Interviewer: This site on a bacterial ribonuclease H combines an exposed strand edge with helices bearing greasy and charged side chains. How can a nanobody satisfy such mixed chemistry?

The target sequence is: MEPGSFVIYSDGSALRNPGPAGCGWVVLSSGKVVYEGFESIGHATNQVAEILAAAHGLNNLPANSSIDVHTDSLYVVQTMKGAFKKKANIEHWVFLDEAVRRHASVRFHHVKGHAGHDMNERADVLANKGSELSRKRLAAGS

The starting nanobody, numbered sequentially along its chain, is: QVQLVESGGGLVQVGGSLRLSCVVSGSIFRFYDVGWYRQAPGKRREMVADITYGGYTDYAGSVKGRFTISRDNAKKTSYLQMNNVKPEDTGVYYCRLGSYPPYWGQGTQVTVSS

A model of the two together, with the target as the first chain:
Amino acid sequence: MEPGSFVIYSDGSALRNPGPAGCGWVVLSSGKVVYEGFESIGHATNQVAEILAAAHGLNNLPANSSIDVHTDSLYVVQTMKGAFKKKANIEHWVFLDEAVRRHASVRFHHVKGHAGHDMNERADVLANKGSELSRKRLAAGS
Amino acid sequence: QVQLVESGGGLVQVGGSLRLSCVVSGSIFRFYDVGWYRQAPGKRREMVADITYGGYTDYAGSVKGRFTISRDNAKKTSYLQMNNVKPEDTGVYYCRLGSYPPYWGQGTQVTVSS
Repeated sequence: MEPGSFVIYSDGSALRNPGPAGCGWVVLSSGKVVYEGFESIGHATNQVAEILAAAHGLNNLPANSSIDVHTDSLYVVQTMKGAFKKKANIEHWVFLDEAVRRHASVRFHHVKGHAGHDMNERADVLANKGSELSRKRLAAGS
Repeated sequence: QVQLVESGGGLVQVGGSLRLSCVVSGSIFRFYDVGWYRQAPGKRREMVADITYGGYTDYAGSVKGRFTISRDNAKKTSYLQMNNVKPEDTGVYYCRLGSYPPYWGQGTQVTVSS
């Protein structure tokens, strides 16, 4: 997979806060969905799930790409724009910062419009697959 | 580019022990779950063990109590400790990183002999 211009819609999900959690993302190129994925992240908060969803989305793309990340998390958007300080979730922010540094440019946007909300809903379905996998794994380990 | 390399396979006697390693090259590992899968000739690839990035583990019933999965985030490595091995443990062992889409290794052969 070669570097390019991509749009990511990422979403985090936690069944309780904190609780079984997951990440989902959908990737568009030229207005079409070309990739999608999800990760289980075990026991986590909603905020952690949102940070990791953006990071996993970025890490699933080839390095040196130009990327626009859309999320409904103002926590992620405002923190990455410098409006919020990284006081908690330090190791998760380090992981997202590393994911951003792999690429030529990364910009963060809050989800807008019907099309943006449709793609965010698709990412949410994927995130819920991740959180359900976490629930099963945590239950098996009990 | 992410690559997974399994090692540590080989010939082991029934009741013996073997330790498999999966080293992940590239820039990612930390917040990914790791799994070990195996495939015997003529059979489907099956889950053996999973470990979350937070350390929670799950095992196939056939290996529970005998196998232990672990991870070292600093070394980007997962280990599968195989104790008290049985003939049915024979197969190619694959490392899996992530949930969907997964990254797979090329596999390492484990052969259990009497």

Designer: It has to cover nonpolar surface while finding partners for any polar groups it buries. All structures and outcomes here are computed, with no experimental check. Each round alters the parent sequence, the best nanobody so far.

Interviewer: What happens with Asp33→Asn in CDR1 and Tyr56→Ser in CDR2?

Designer: Asp33 hydrogen-bonds to the target's Ser40 and forms a salt bridge with its Arg137, while Tyr56 rests on its Leu138. Predicted binding is improved, and both replacements are kept. Ser56 makes no lasting contact, but Asn33 bonds to the target's Glu39 and Ser40 backbone. A neutral amide may suit Glu39 better than another acid does, though neither replacement is tested alone.

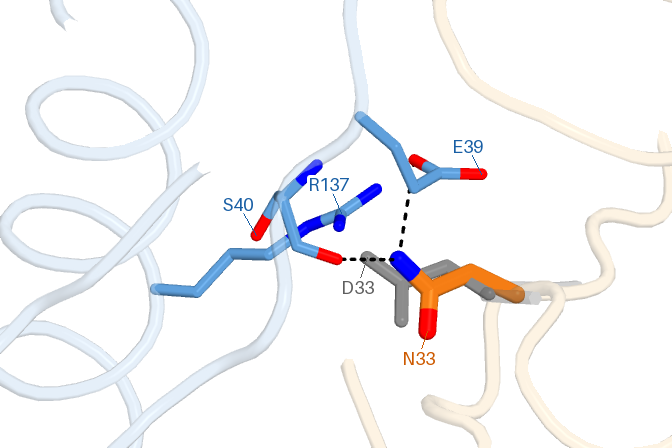
Asp33→Asn near Glu39, Ser40 and Arg137, with the old side chain gray, the new one orange and target residues blue. Here and below, any dashes link polar atoms that lie close in one sampled model; the text goes by what most predictions agree on, which may be fewer bonds.

Interviewer: And Tyr32→Phe, next door?

Designer: Tyr32 lies against the target's His56 and Phe95, hydrogen-bonding to His56 and Asn60. The variant scores far below the parent. Phe32 keeps the packing and reaches the target's Asn59, but both hydrogen bonds vanish, suggesting that the hydroxyl matters.

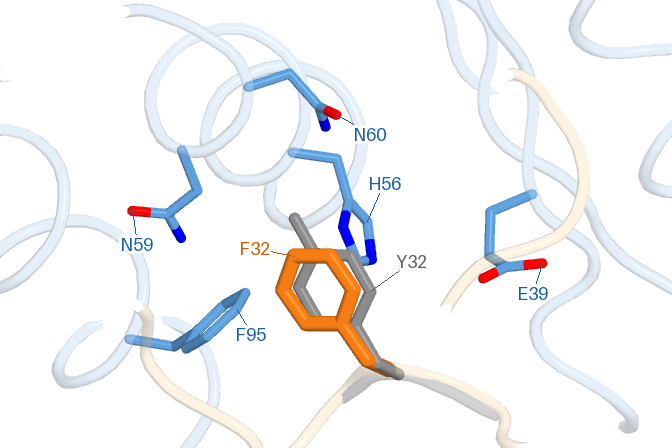
Tyr32→Phe with the target's His56, Asn59, Asn60 and Phe95.

Interviewer: What does Gly54→Phe do in CDR2?

Designer: Gly54 has no stable contact with the target. The replacement is predicted to be beneficial and joins the parent sequence. The ring settles on the target's Ile41 and Gly42, probably burying enough surface to outweigh the CDR1 contacts lost with its Arg102 and Asn60.

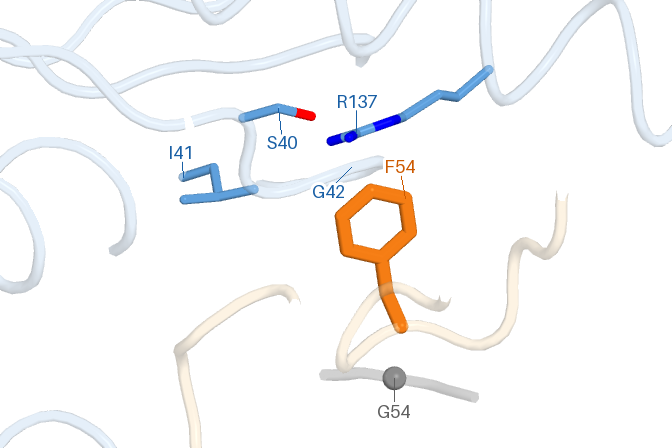
Gly54→Phe beside the target's Ile41 and Gly42.

Interviewer: How does Phe31→Ser in CDR1 fare?

Designer: Phe31 nestles among the target's Leu52, Glu91, His92 and Phe95, and its backbone bonds to His56. The variant is much less likely to bind, by the model. Ser31 retains the backbone bond and touches Asn59, but the pose shifts, and the binder's Arg30 trades its salt bridge from Glu91 to Glu98. Serine seems too small to anchor the loop.

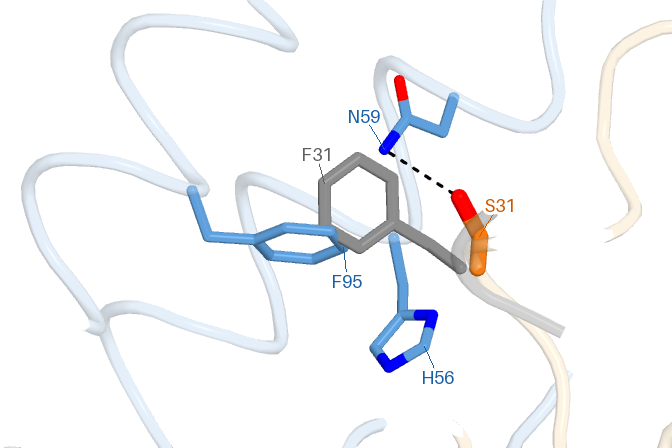
Phe31→Ser near the target's His56, Asn59 and Phe95, with the old binder laid onto the new pose.

Interviewer: What about Ser99→Asp in CDR3?

Designer: Ser99 sits against the target's Phe38 and Glu39, bonding to Glu39 through both backbone and side chain. This gives a better predicted binder, which becomes the parent. Asp99 adds a salt bridge to the target's Arg137, a bond to its Ser40 backbone and contact with Leu133. These gains apparently outweigh the nearby like charge of Glu39.

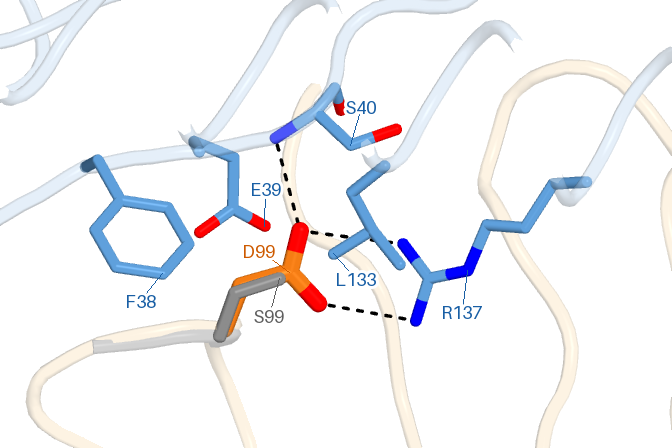
Ser99→Asp among the target's Glu39, Ser40, Leu133 and Arg137.

Interviewer: With Asp99 present, what does Phe54→Gly do?

Designer: The ring now covers the target's Arg137 and Leu138 as well as Ile41 and Gly42. Predicted binding is sharply reduced. Glycine holds none of these contacts, and the binder's Thr52 loses Arg137, supporting the idea that the ring usefully bridges strand and helix.

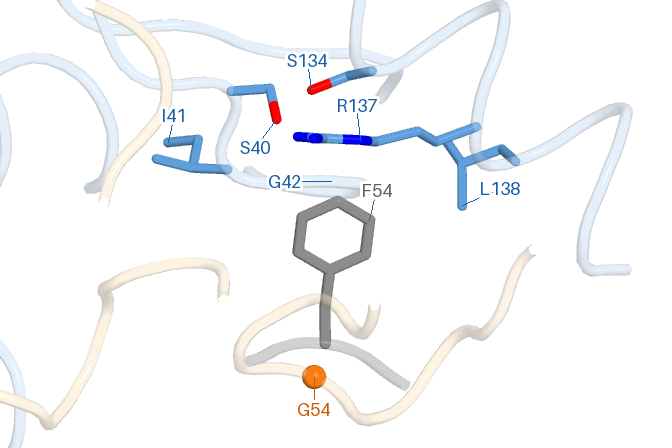
Phe54→Gly with the target's Ile41, Gly42, Arg137 and Leu138.

Interviewer: And Tyr103→Gln in CDR3?

Designer: Tyr103 hydrogen-bonds to the target's Asn59 backbone and to Asn60, which it also leans on. Predicted binding is essentially unchanged, so the parent stays. Gln103 only grazes Asn60, but the binder's Tyr32 regains its bond to that residue, perhaps compensating.

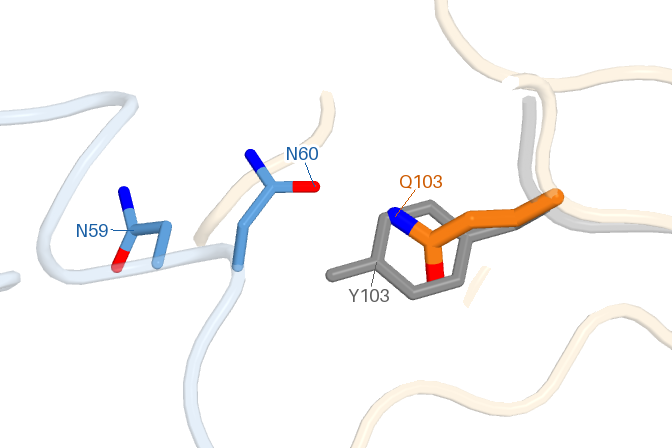
Tyr103→Gln beside the target's Asn59 and Asn60.

Interviewer: What comes of Tyr53→Leu in CDR2 with Pro101→Asn in CDR3?

Designer: Tyr53 packs against the target's Ile41 and bonds to its backbone. Pro101 just brushes the target's Trp25, Glu36, Gly37 and Asn60. The pair is predicted to be strongly deleterious. Neither new residue makes steady contact, and the binder's Tyr100 loses its backbone pairing with the target's Phe38. Losing tyrosine's bond, proline's rigidity or both could be responsible.

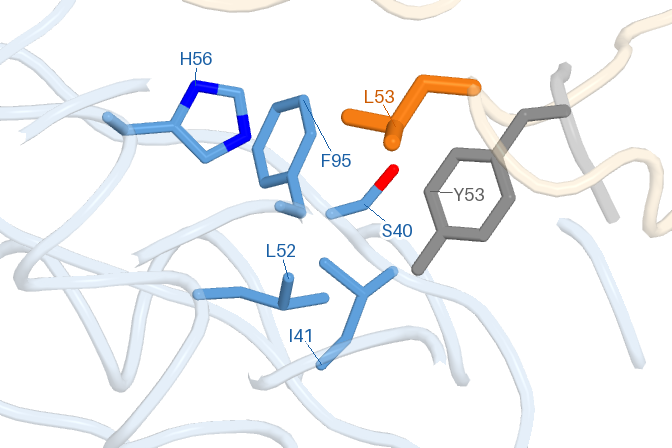
Tyr53→Leu near the target's Ser40, Ile41 and Phe95.

Interviewer: How about Ser27→Ala in CDR1?

Designer: Ser27 only skims the target's Glu98 and Arg102. The replacement is predicted to be neutral and is not kept. Ala27 grazes Asn59, and the binder's Ile28 gains contacts while Tyr32 loses its His56 bond and Phe95 packing. Gains and losses may roughly cancel.

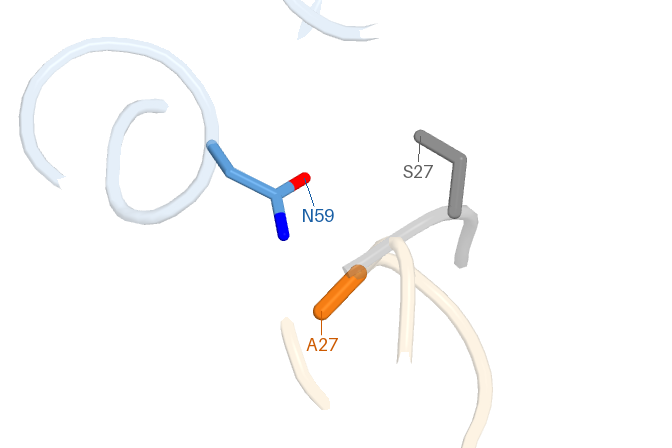
Ser27→Ala near the target's Asn59, with the old binder laid onto the new pose.

Interviewer: What of Phe31→Glu together with Tyr103→Leu?

Designer: Phe31 occupies the target's patch around Leu52 and Phe95, and Tyr103 bonds to its Asn59 and Asn60. The variant is a poorer predicted binder. Glu31 keeps only Phe95 and the His56 backbone bond, Leu103 loses contact, and the salt bridge from the binder's Arg30 to Glu91 breaks. Since glutamine is tolerated at 103, I suspect position 31, but the pair cannot establish that.

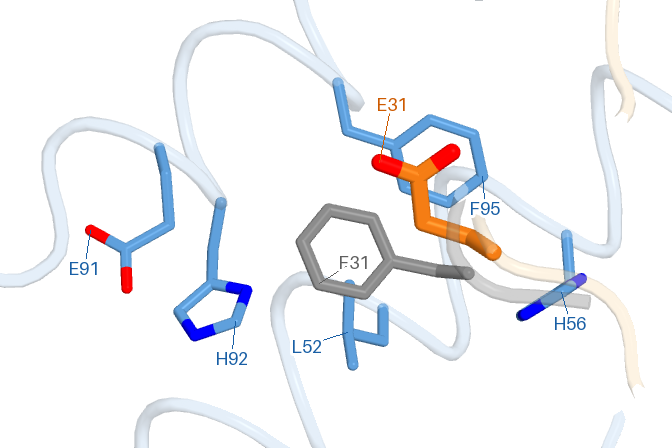
Phe31→Glu among the target's Leu52, Glu91, His92 and Phe95.

Interviewer: And Asp99→Leu?

Designer: Asp99 links the target's Glu39, Ser40 and Arg137 while touching Phe38 and Leu133. The model makes this variant far less likely to bind. Leu99 finds no steady contact, and the binder's Asn33 loses its backbone bond to Glu39. This spot seems to need a small polar side chain, as serine and aspartate both provide.

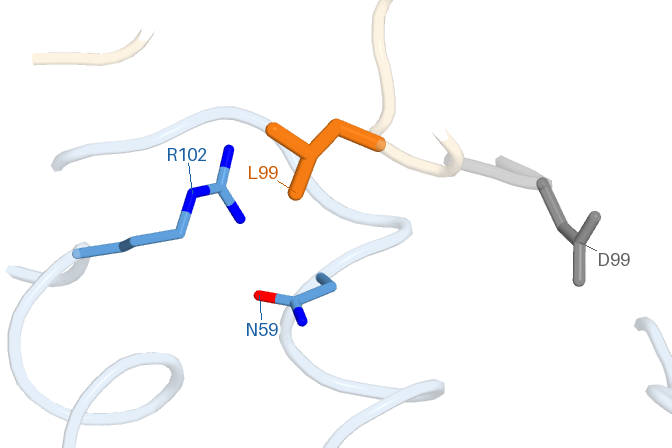
Asp99→Leu with the target's Asn59 and Arg102, the old binder laid onto the new pose.

Interviewer: What follows from Phe31→Asp with Tyr32→Met?

Designer: Both original rings touch the target's Phe95, with Phe31 also reaching Leu52 and His92, and Tyr32 bonding to His56. Predicted binding is greatly reduced. Asp31 contacts His56 and Phe95 but leaves the remaining patch, and Met32 scarcely reaches Glu39 and His56. Losing aromatic coverage is a plausible cause, with each replacement's share unknown.

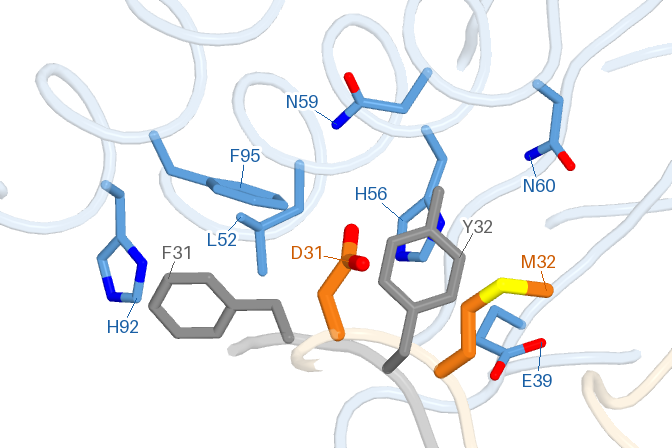
Phe31→Asp and Tyr32→Met near the target's Leu52, His56, His92 and Phe95.

Interviewer: How do Thr52→Ile and Tyr53→Thr behave in CDR2?

Designer: Thr52 rests on the target's Arg137, and Tyr53 holds its Ile41. The pair scores below the parent. Ile52 grazes Ile41 and Gly42, Thr53 meets Phe95, and the pose shifts, drawing the binder's Phe31 off the target's Leu52. The lost bond to the Ile41 backbone may contribute, though position 52 could matter too.

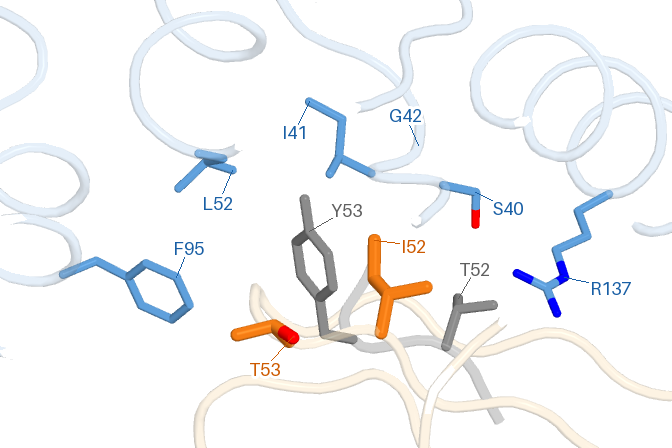
Thr52→Ile and Tyr53→Thr with the target's Ile41, Gly42, Phe95 and Arg137.

Interviewer: What about Tyr32→Ala with Asn33→Tyr?

Designer: Tyr32 engages the target's His56 and Phe95, while Asn33 bonds to its Glu39 and Ser40. The result is a much poorer predicted binder. Ala32 hardly touches Glu39. Tyr33 keeps only the backbone bond to Glu39 and leans on Arg137, which the binder's Thr52 and Phe54 no longer reach. A gap at 32 and crowding at 33 may both count.

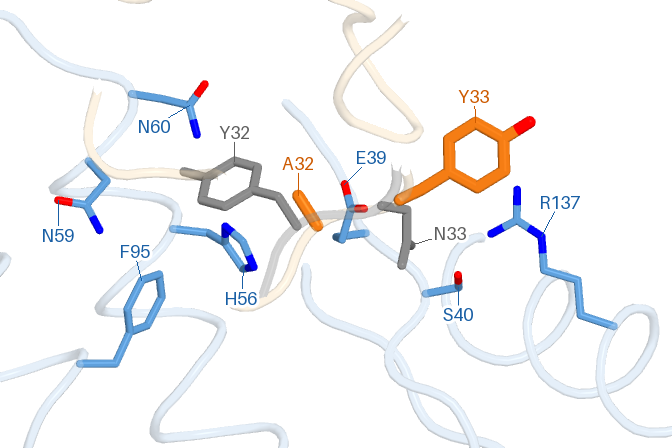
Tyr32→Ala and Asn33→Tyr near the target's Glu39, Ser40, His56 and Arg137.

Interviewer: And Tyr32→Asp alone?

Designer: Tyr32 supplies a ring against the target's His56 and Phe95, plus a bond to His56. The variant scores far below the parent. The model cannot place it with confidence, so new contacts cannot be read. A short acid probably cannot stand in for both ring and hydroxyl.

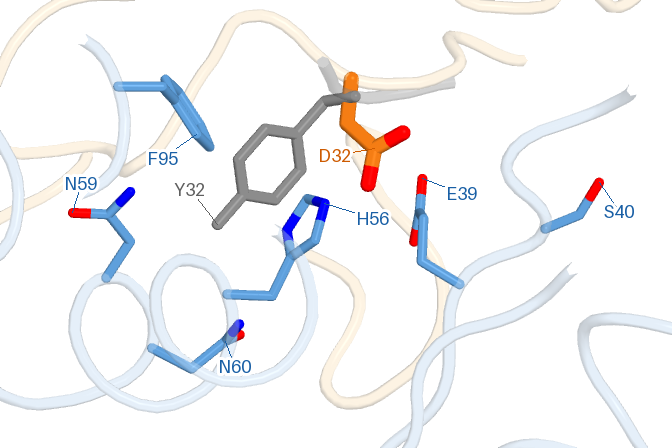
Tyr32→Asp near the target's Glu39, His56 and Phe95, with the variant laid onto the earlier design's pose.

Interviewer: What happens with Thr52→Arg and Asp99→Ser?

Designer: Both original residues meet the target's Arg137, Thr52 by packing and Asp99 by a salt bridge. The combination is predicted to be highly deleterious. Arg52 brings positive charge beside Arg137, Ser99 bonds to Glu39 without bridging to the arginine, and the binder's Phe54 loses Arg137 and Leu138. Repulsion and the loss of Asp99 probably both hurt, even though the binder's Asp50 now pairs with Arg137.

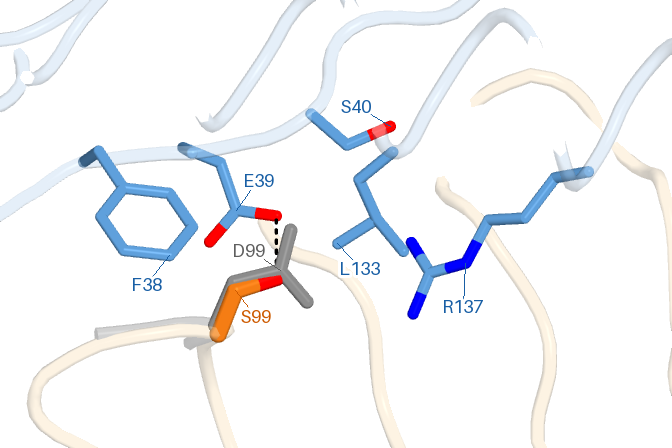
Asp99→Ser with the target's Glu39, Ser40, Leu133 and Arg137.

Interviewer: Which design comes out best overall?

Designer: The one carrying Asp33→Asn, Gly54→Phe, Tyr56→Ser and Ser99→Asp. It scores far above the start, with a confidently predicted interface.

Its sequence is: QVQLVESGGGLVQVGGSLRLSCVVSGSIFRFYNVGWYRQAPGKRREMVADITYFGSTDYAGSVKGRFTISRDNAKKTSYLQMNNVKPEDTGVYYCRLGDYPPYWGQGTQVTVSS

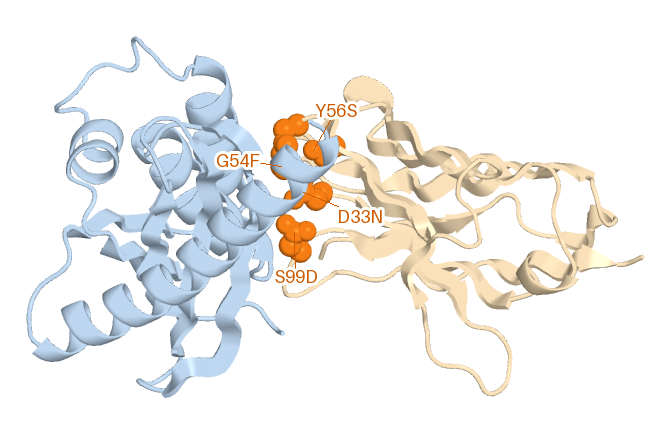
The whole final complex, with the target pale blue, the binder pale orange and side chains differing from the start as orange spheres.

Interviewer: What does this target want from a binder?

Designer: The predictions favor aromatic cover on its helices and polar partners along its strand. In CDR1, that means phenylalanine at 31 against the target's Leu52, His92 and Phe95, and tyrosine, hydroxyl included, at 32 beside its His56. They favor phenylalanine at 54, spanning the target's Ile41 to Leu138, and aspartate at 99, pairing with its Arg137.

Asparagine at 33 and tyrosine at 53 appear to suit the strand, though that evidence comes from paired replacements. The binder's Tyr100 also pairs with the strand backbone, but is never varied. Positions 27 and 103 tolerate alanine and glutamine, respectively.

The predictions argue against shrinking the rings at 31, 32 and 54, putting leucine at 99 and, less certainly, placing positive charge beside the target's Arg137.